# Fitting a minibinder to a histidine phosphatase

The binding site on this histidine phosphatase family protein from Bacteroidota mixes arginines and histidines with acidic residues and exposed nonpolar surface. A binder must cover the greasy patches while compensating polar groups for the water they lose.

Target sequence: MKKLYLIRHAKSSWDDPSLDDFDRPLNGRGKRDAPFMAELLAARKFGPDALVSSPAKRAITTARHFADAFGVERSSIIQERGIYEASAGELLDIINDFTDDWQTVLFFGHNPAFTMLANLFTTSYIGNIPTCGIVGIELSVGRWRELERGGGRVVEFHFPKQHFPG

Starting 86-residue minibinder: MEELLEKMKEQLEKIGGKAEEFLEKEFEEVVEAYEEGDDDGTLSAIDSLMDEVSDIEIQMNNLDFDKEAFREFKELAFEFRRKLKQ

Predicted complex (target, then binder):
């Protein structure tokens, strides 16, 4: 049974407005949230077959915290440039190209496309995936290429504010 | 500061579409934290709003919304953040 985790990058810094968007780093809260949320997911005691990430600094940095939590080499994270500016449809195209040898994938990227993608698989509308939010999708199809609207079901949704009051 | 929030709300209402939907909730959190006098919470909320602005901006060609209102909203958000930090 294939499972996809959509993970929005952790909170980023706005202290240097001269940086290109691609290069903007995590802020202090993002540096605390990313390892926390990564450990929360790793406590499920499964082994992801792949971590696939936007190469934007805020996304890849988030992905590295998840790699650490799962005991996976950071260098094994697949950086997929196409995620950075992708629509929900383009994200689905990327997912459709995953090898069927992968059963569980952690997929790191950006809103609004990630929220729109998640809503293809739920009847309980998700208004927004917050930074470092995690949406778990269970596939109802056997192959990644077969995944389309309604071909999976959102089974979990976690985000930092559920665990930190401020 | 309150004038900036009023101007931001005016531009937000012009943005439209999914872009307005994604920004509205984060903007409300900025206003709420500001009205509570929570300086750290306000800074955290404006940073979250600006993360939404950034993510929407990289989707400019894929979403239908008022680009001029969005640009103005972005500029006002940066100004608000700058004044918070003095």
């Amino acid at each position: 049974m294939k499972k996809l985790y959509l993970i929005r990058h952790a909170k980023s810094s706005w202290d240097d407005p001269s940086l290109d968007d691609f290069d903007r780093p995590l802020n202090g809260r993002g540096k605390r949230d990313a390892p926390f949320m990564a450990e929360l997911l790793a406590a499920r005691k499964f082994g992801p077959d792949a971590l696939v990430s936007s190469p934007a600094k805020r996304a890849i940095t988030t992905a590295r915290h998840f790699a650490d939590a799962f005991g996976v080499e950071r260098s094994s994270i697949i950086q997929e440039r196409g995620i950075y500016e992708a629509s929900a449809g383009e994200l689905l195209d990327i997912i459709n190209d995953f090898t069927d040898d992968w059963q569980t994938v952690l997929f790191f990227g950006h809103n609004p496309a990630f929220t729109m993608l998640a809503n293809l698989f739920t009847t309980s509308y998700i208004g927004n995936i917050p930074t470092c939010g995690i949406v778990g999708i269970e596939l109802s199809v056997g192959r990644w290429r077969e995944l389309e609207r309604g071909g999976g079901r959102v089974v979990e949704f976690h985000f930092p504010k559920q665990h930190f009051p401020g | 500061m309150e004038e900036l929030l009023e101007k931001m709300k005016e531009q937000l209402e012009k943005i439209g579409g999914k872009a307005e939907e994604f920004l509205e909730k984060e903007f409300e959190e900025v206003v709420e934290a500001y009205e509570e006098g929570d300086d750290d919470g306000t800074l955290s909320a404006i940073d979250s709003l600006m993360d939404e602005v950034s993510d929407i901006e990289i989707q400019m060609n894929n979403l239908d919304f008022d680009k001029e209102a969005f640009r103005e909203f972005k500029e006002l958000a940066f100004e608000f953040r700058r004044k918070l930090k003095q």

Every structure and outcome here is computed, with nothing measured in a lab. Each step applies swaps to the baseline, the best design so far. Swapped residues belong to the binder, and the partners they touch belong to the target.

## Step 1: D47->P + Q59->P

D47 rests against target W14, while Q59 touches P112 and hydrogen-bonds to the E85 and A86 backbone. Are prolines here expected to enhance or reduce affinity?

They are expected to reduce it. P47 shifts to K11, and P59 keeps only P112. Proline cannot supply glutamine's hydrogen bonds and may distort the binder's helix 3 at position 47.

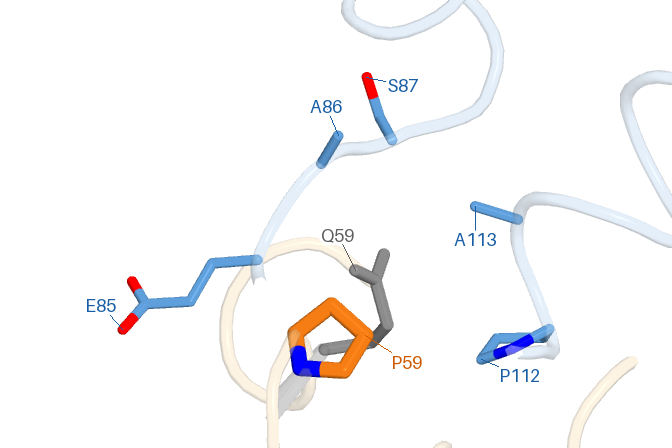
Q59->P near target E85, A86 and P112, with the old side chain gray, the new one orange and target residues blue. Throughout, dashed lines are the polar contacts of just the one model drawn; some don't hold up in repeat predictions, and the text doesn't count them.

## Step 2: M50->F + E52->S + Q59->M

M50 touches W14, E52 pairs with R8 and hydrogen-bonds to N128, and Q59 holds the target backbone. Do these swaps reduce affinity?

Yes, predicted affinity falls. F50 keeps W14, S52 hardly reaches R8, and M59 trades hydrogen bonds for packing. Binder D51 and S54 also release target R24, so lost polar pairing may be the cost.

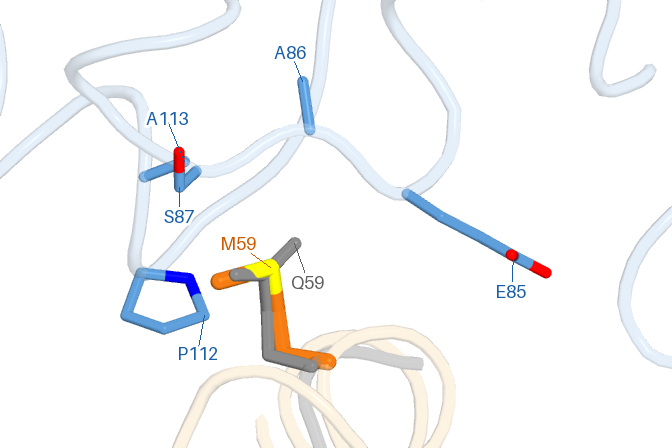
Q59->M near target A86, S87, P112 and A113.

## Step 3: E21->Q + E52->V + S54->T + R81->K

E21 hydrogen-bonds to Y125, and S54 to D21 and R24. E52 pairs with R8, and R81 holds W14 and D15. Should we worry about these swaps?

Yes, binding is predicted to worsen greatly. Q21 only grazes Y125, as V52 does R8. T54 and K81 lose hydrogen bonds, though K81 still pairs with D15. Several small losses probably add up.

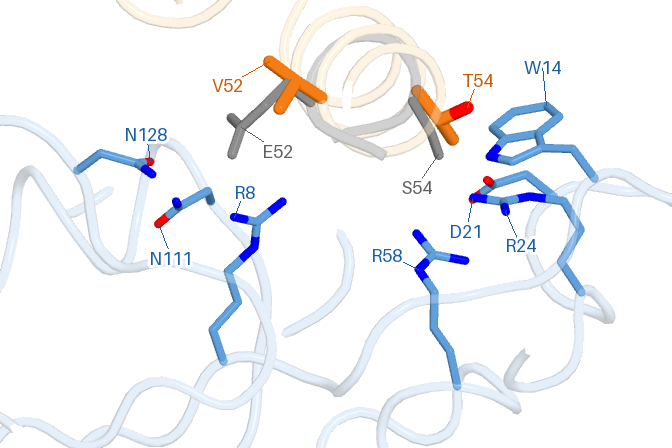
S54->T + E52->V near target R8, W14, D21 and R24.

## Step 4: F22->M + D51->T + S54->Y + I56->L

F22 lies on P112 and T115, and I56 brushes P112. D51 bonds to S12, W14 and R24, and S54 to D21 and R24. Does this set damage binding?

It does; modelled binding suffers badly. M22 and L56 both contact P112, but T51 and Y54 retain only W14. Tyrosine may be too bulky for serine's polar niche, though its effect is not isolated.

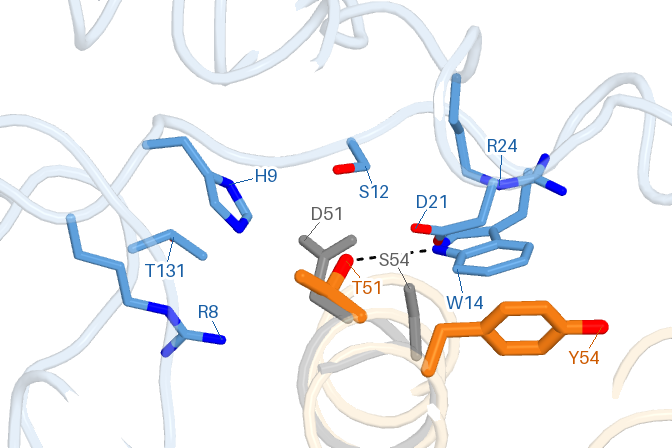
D51->T + S54->Y near target S12, W14, D21 and R24.

## Step 5: D51->N + E52->I

These neighboring helix 3 acids form salt bridges, D51 with R24 and E52 with R8. Does replacing both compromise binding?

Yes, severely, by prediction. No reliable bound arrangement emerges, so there are no new contacts to read. Removing both charges opposite the arginines is a plausible cause.

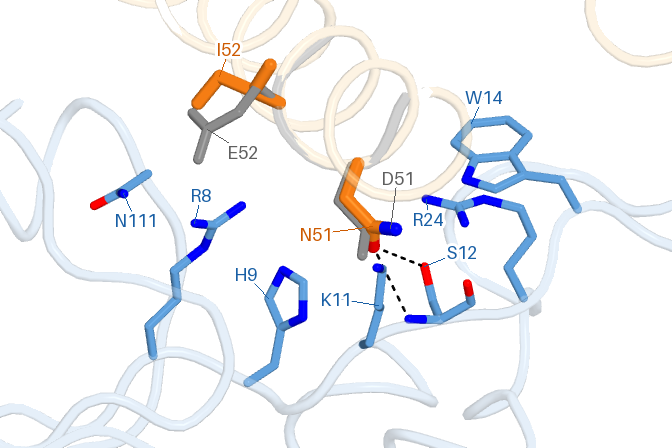
D51->N + E52->I near target R8, S12, W14 and R24.

## Step 6: E29->Q + D51->V + F78->L

E29 pairs with K161, D51 bonds to S12, W14 and R24, and F78 leans on W14. Is binding diminished in this variant?

Yes, predicted binding is greatly diminished, and the binder's placement becomes uncertain. Valine's side chain cannot hydrogen-bond, which may matter, but the lost charge at 29 or ring at 78 could also contribute.

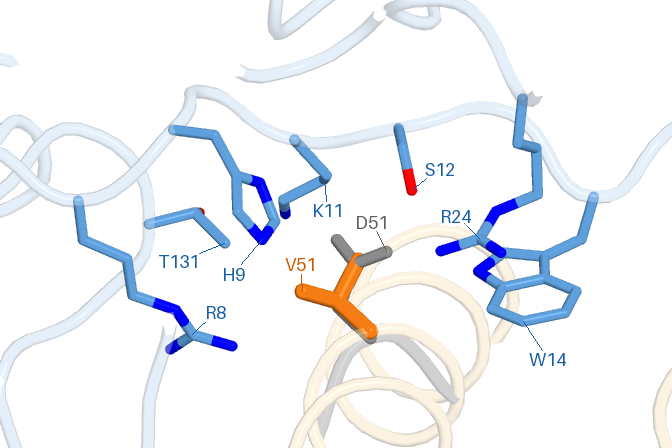
D51->V laid onto the baseline's pose, near target S12, W14 and R24.

## Step 7: D47->Q + S48->Q + I58->Q

Along helix 3, D47 touches W14, S48 hydrogen-bonds to K11, and I58 sits against Y84 and H110. Should glutamines enhance or reduce affinity?

They are expected to reduce it. Q47 keeps W14, while Q48 and Q58 find hydrogen bonds to T131 and D21, respectively. These apparently fail to repay the lost bond to K11 and packing against H110.

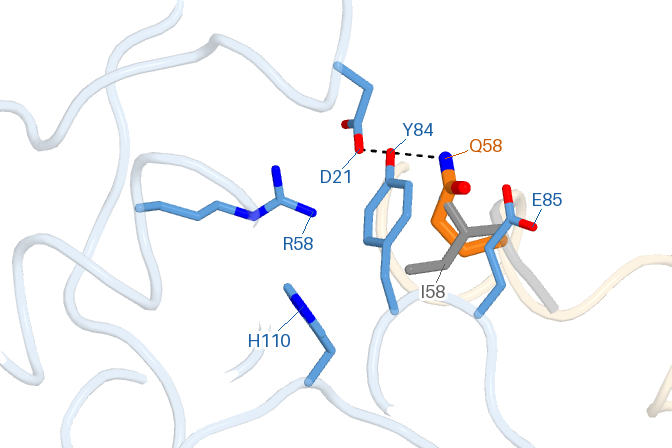
I58->Q near target D21, Y84 and H110.

## Step 8: G41->N + D47->E + D55->E

G41 has no steady partner, D47 touches W14, and D55 pairs with R8 and R58 while contacting H9, H110 and N111. Do these swaps reduce affinity?

No, they raise predicted affinity, and all three enter the baseline. N41 hydrogen-bonds to R29, and E47 to N27 and, through its backbone, W14, despite nearing negative D15. E55 gives up R58 but adds packing against H9. Longer reach may help, though no single swap can take the credit.

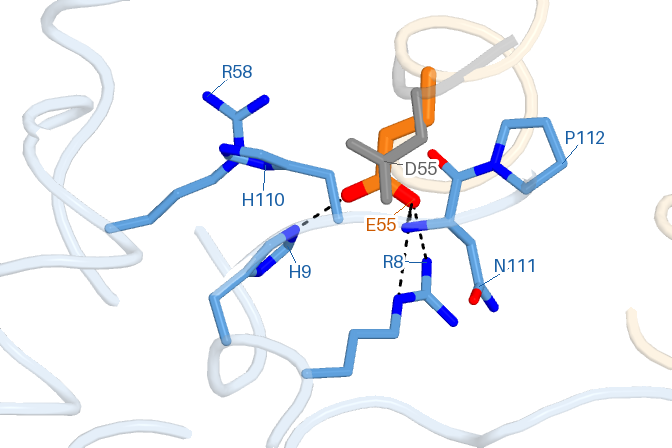
D55->E near target R8, H9, R58 and H110.

## Step 9: S54->A + E55->I + Q59->L

S54 bonds to D21 and R24, E55 to R8, H9 and N111, and Q59 to the E85 and A86 backbone. Is there reason to worry about these swaps?

Yes, binding is predicted to be far worse. A54 touches W14, I55 meets Y84, H110 and P112, and L59 touches E85. All their polar bonds are gone, and nonpolar contact seems a poor substitute here.

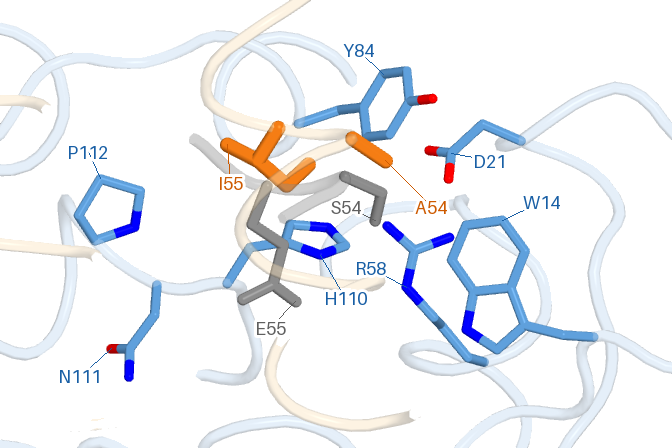
E55->I + S54->A near target W14, Y84, H110 and P112.

## Step 10: E55->D + R81->N

E55 pairs with R8 and lies against H9 and H110, while R81 reaches W14 and D15 from helix 4. Does shortening both damage binding?

It does; computed binding suffers. D55 regains R58 but stops packing against the histidines, and N81 has no lasting contact. Either loss could explain the decline.

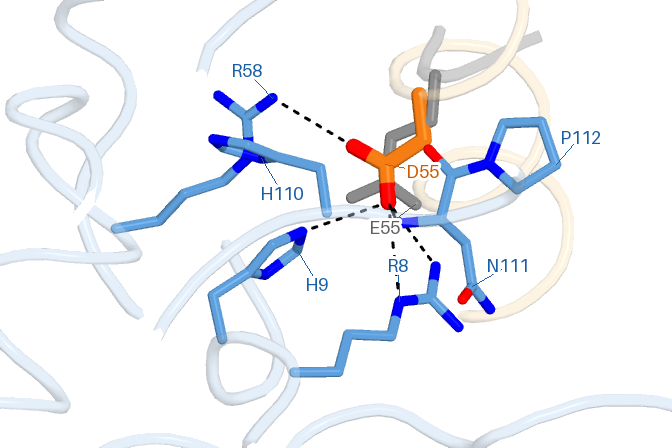
E55->D near target R8, H9, R58 and H110.

## Step 11: D51->T + Q59->H

D51 bonds to S12, W14 and R24, and Q59 to the E85 and A86 backbone. Does this pair of swaps compromise binding?

No, predicted binding is about the same, and the baseline stays. T51 keeps a hydrogen bond to W14, H59 finds the Y84 backbone, and binder E55 gains target R58. These gains may offset the losses, and a charge at 51 appears dispensable here.

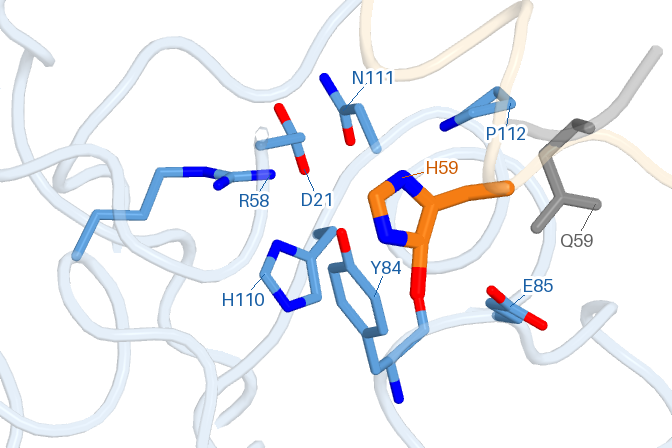
Q59->H near target Y84, E85 and P112.

## Step 12: E26->Y + E29->D + D40->M + D51->I

E26 hydrogen-bonds to N128, E29 pairs with K161, D40 grazes R29, and D51 holds S12, W14 and R24. Is binding diminished in this variant?

Yes, it is predicted to drop sharply. With no trustworthy pose, contacts cannot explain why. Isoleucine at 51 lacks the hydrogen-bonding group that aspartate and threonine offer, but it is only one suspect.

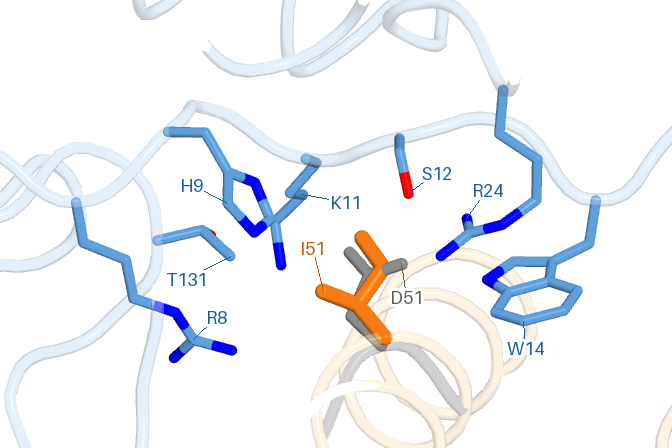
D51->I laid onto the baseline's pose, near target S12, W14 and R24.

## Step 13: F22->R + S44->P + E52->D

F22 covers P112 and T115, S44 touches R29, and E52 pairs with R8. Are these swaps expected to enhance or reduce affinity?

They are expected to reduce it greatly, and the complex cannot be modelled reliably. A charge on a largely nonpolar patch, a proline within helix 3 and a shorter acid are all possible causes.

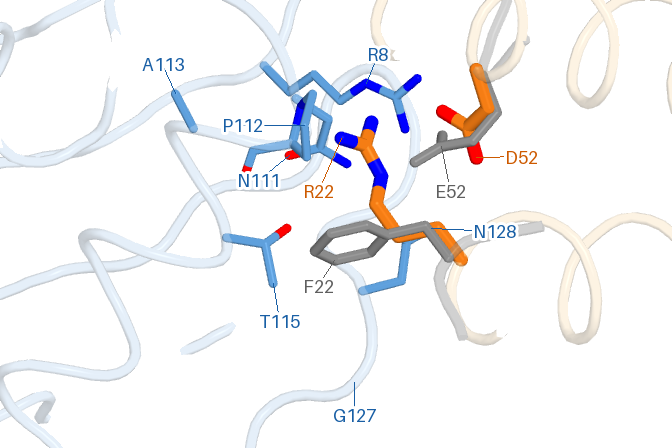
F22->R + E52->D laid onto the baseline's pose, near target R8, P112 and T115.

## Step 14: S48->D + D51->T

S48 hydrogen-bonds to K11, and D51 engages S12, W14 and R24. Do these swaps reduce affinity?

No, computed affinity rises, and both join the baseline. D48 forms a salt bridge with K11, T51 hydrogen-bonds to W14, and binder E55 gains target R58. Since T51 also appears in the neutral step 11, the K11 pairing is the likelier benefit, though it is never tested alone.

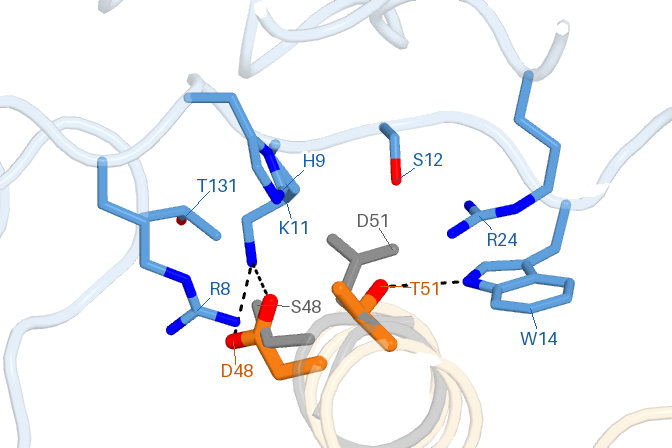
D51->T + S48->D near target K11, S12, W14 and R24.

## Step 15: L23->V + E52->M + M60->R + D66->N

E52 pairs with R8, while L23, M60 and D66 make no sustained contact with the target. Should these swaps worry us?

No, they are predicted to enhance binding, and all four are kept. M52 settles against N111 and P112, and R60 forms salt bridges with E85 and E90. V23 and N66 stay off the interface. Binder E26 takes over target R8, which may free position 52 for packing while R60 exploits an acidic patch.

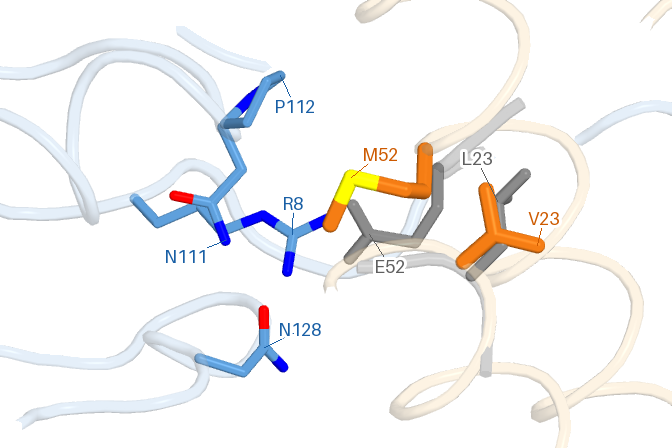
E52->M + L23->V, shown with target R8, N111, P112 and N128.

## The resulting design

Step 15 gives the best design, predicted to bind far better than the start, with a confidently modelled interface. It carries L23->V + G41->N + D47->E + S48->D + D51->T + E52->M + D55->E + M60->R + D66->N.

Final sequence: MEELLEKMKEQLEKIGGKAEEFVEKEFEEVVEAYEEGDDDNTLSAIEDLMTMVSEIEIQRNNLDFNKEAFREFKELAFEFRRKLKQ

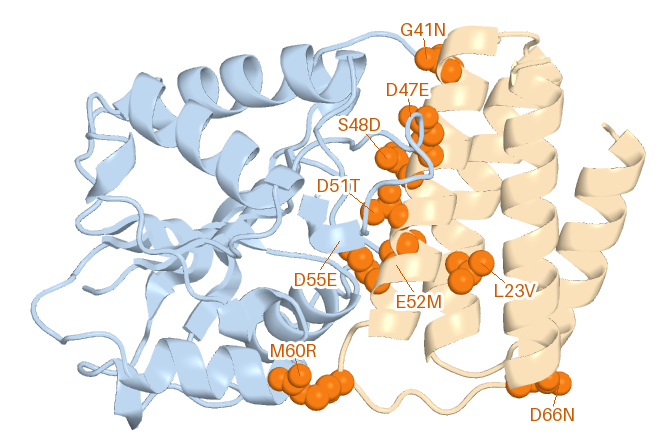
The whole final complex, target pale blue and binder pale orange, with side chains that differ from the start as orange spheres.

## What this target wants

The predictions favor a helix 3 that offers acids to the target's basic center: D48 for target K11, and E55 for target R58, H9 and H110. They also favor small hydrogen-bonding side chains, threonine or aspartate at binder position 51 and serine at 54.

Around this polar core, the favored design sets binder M50 and F78 against target W14, F22 and M52 against target P112, and I58 against target Y84. At the edges, binder E26 and E29 meet target R8 and K161, R60 meets target E85 and E90, and R81 and K85 meet target D15. Binder position 59 suits glutamine or histidine, which can bond to the target backbone.

The predictions disfavor prolines in helix 3, nonpolar residues at binder positions 51, 55 or 59, and replacing S54 or R81. At 52, serine, valine, isoleucine and aspartate appear only in poorer variants. Because every step combines swaps, these preferences for single positions remain inferences.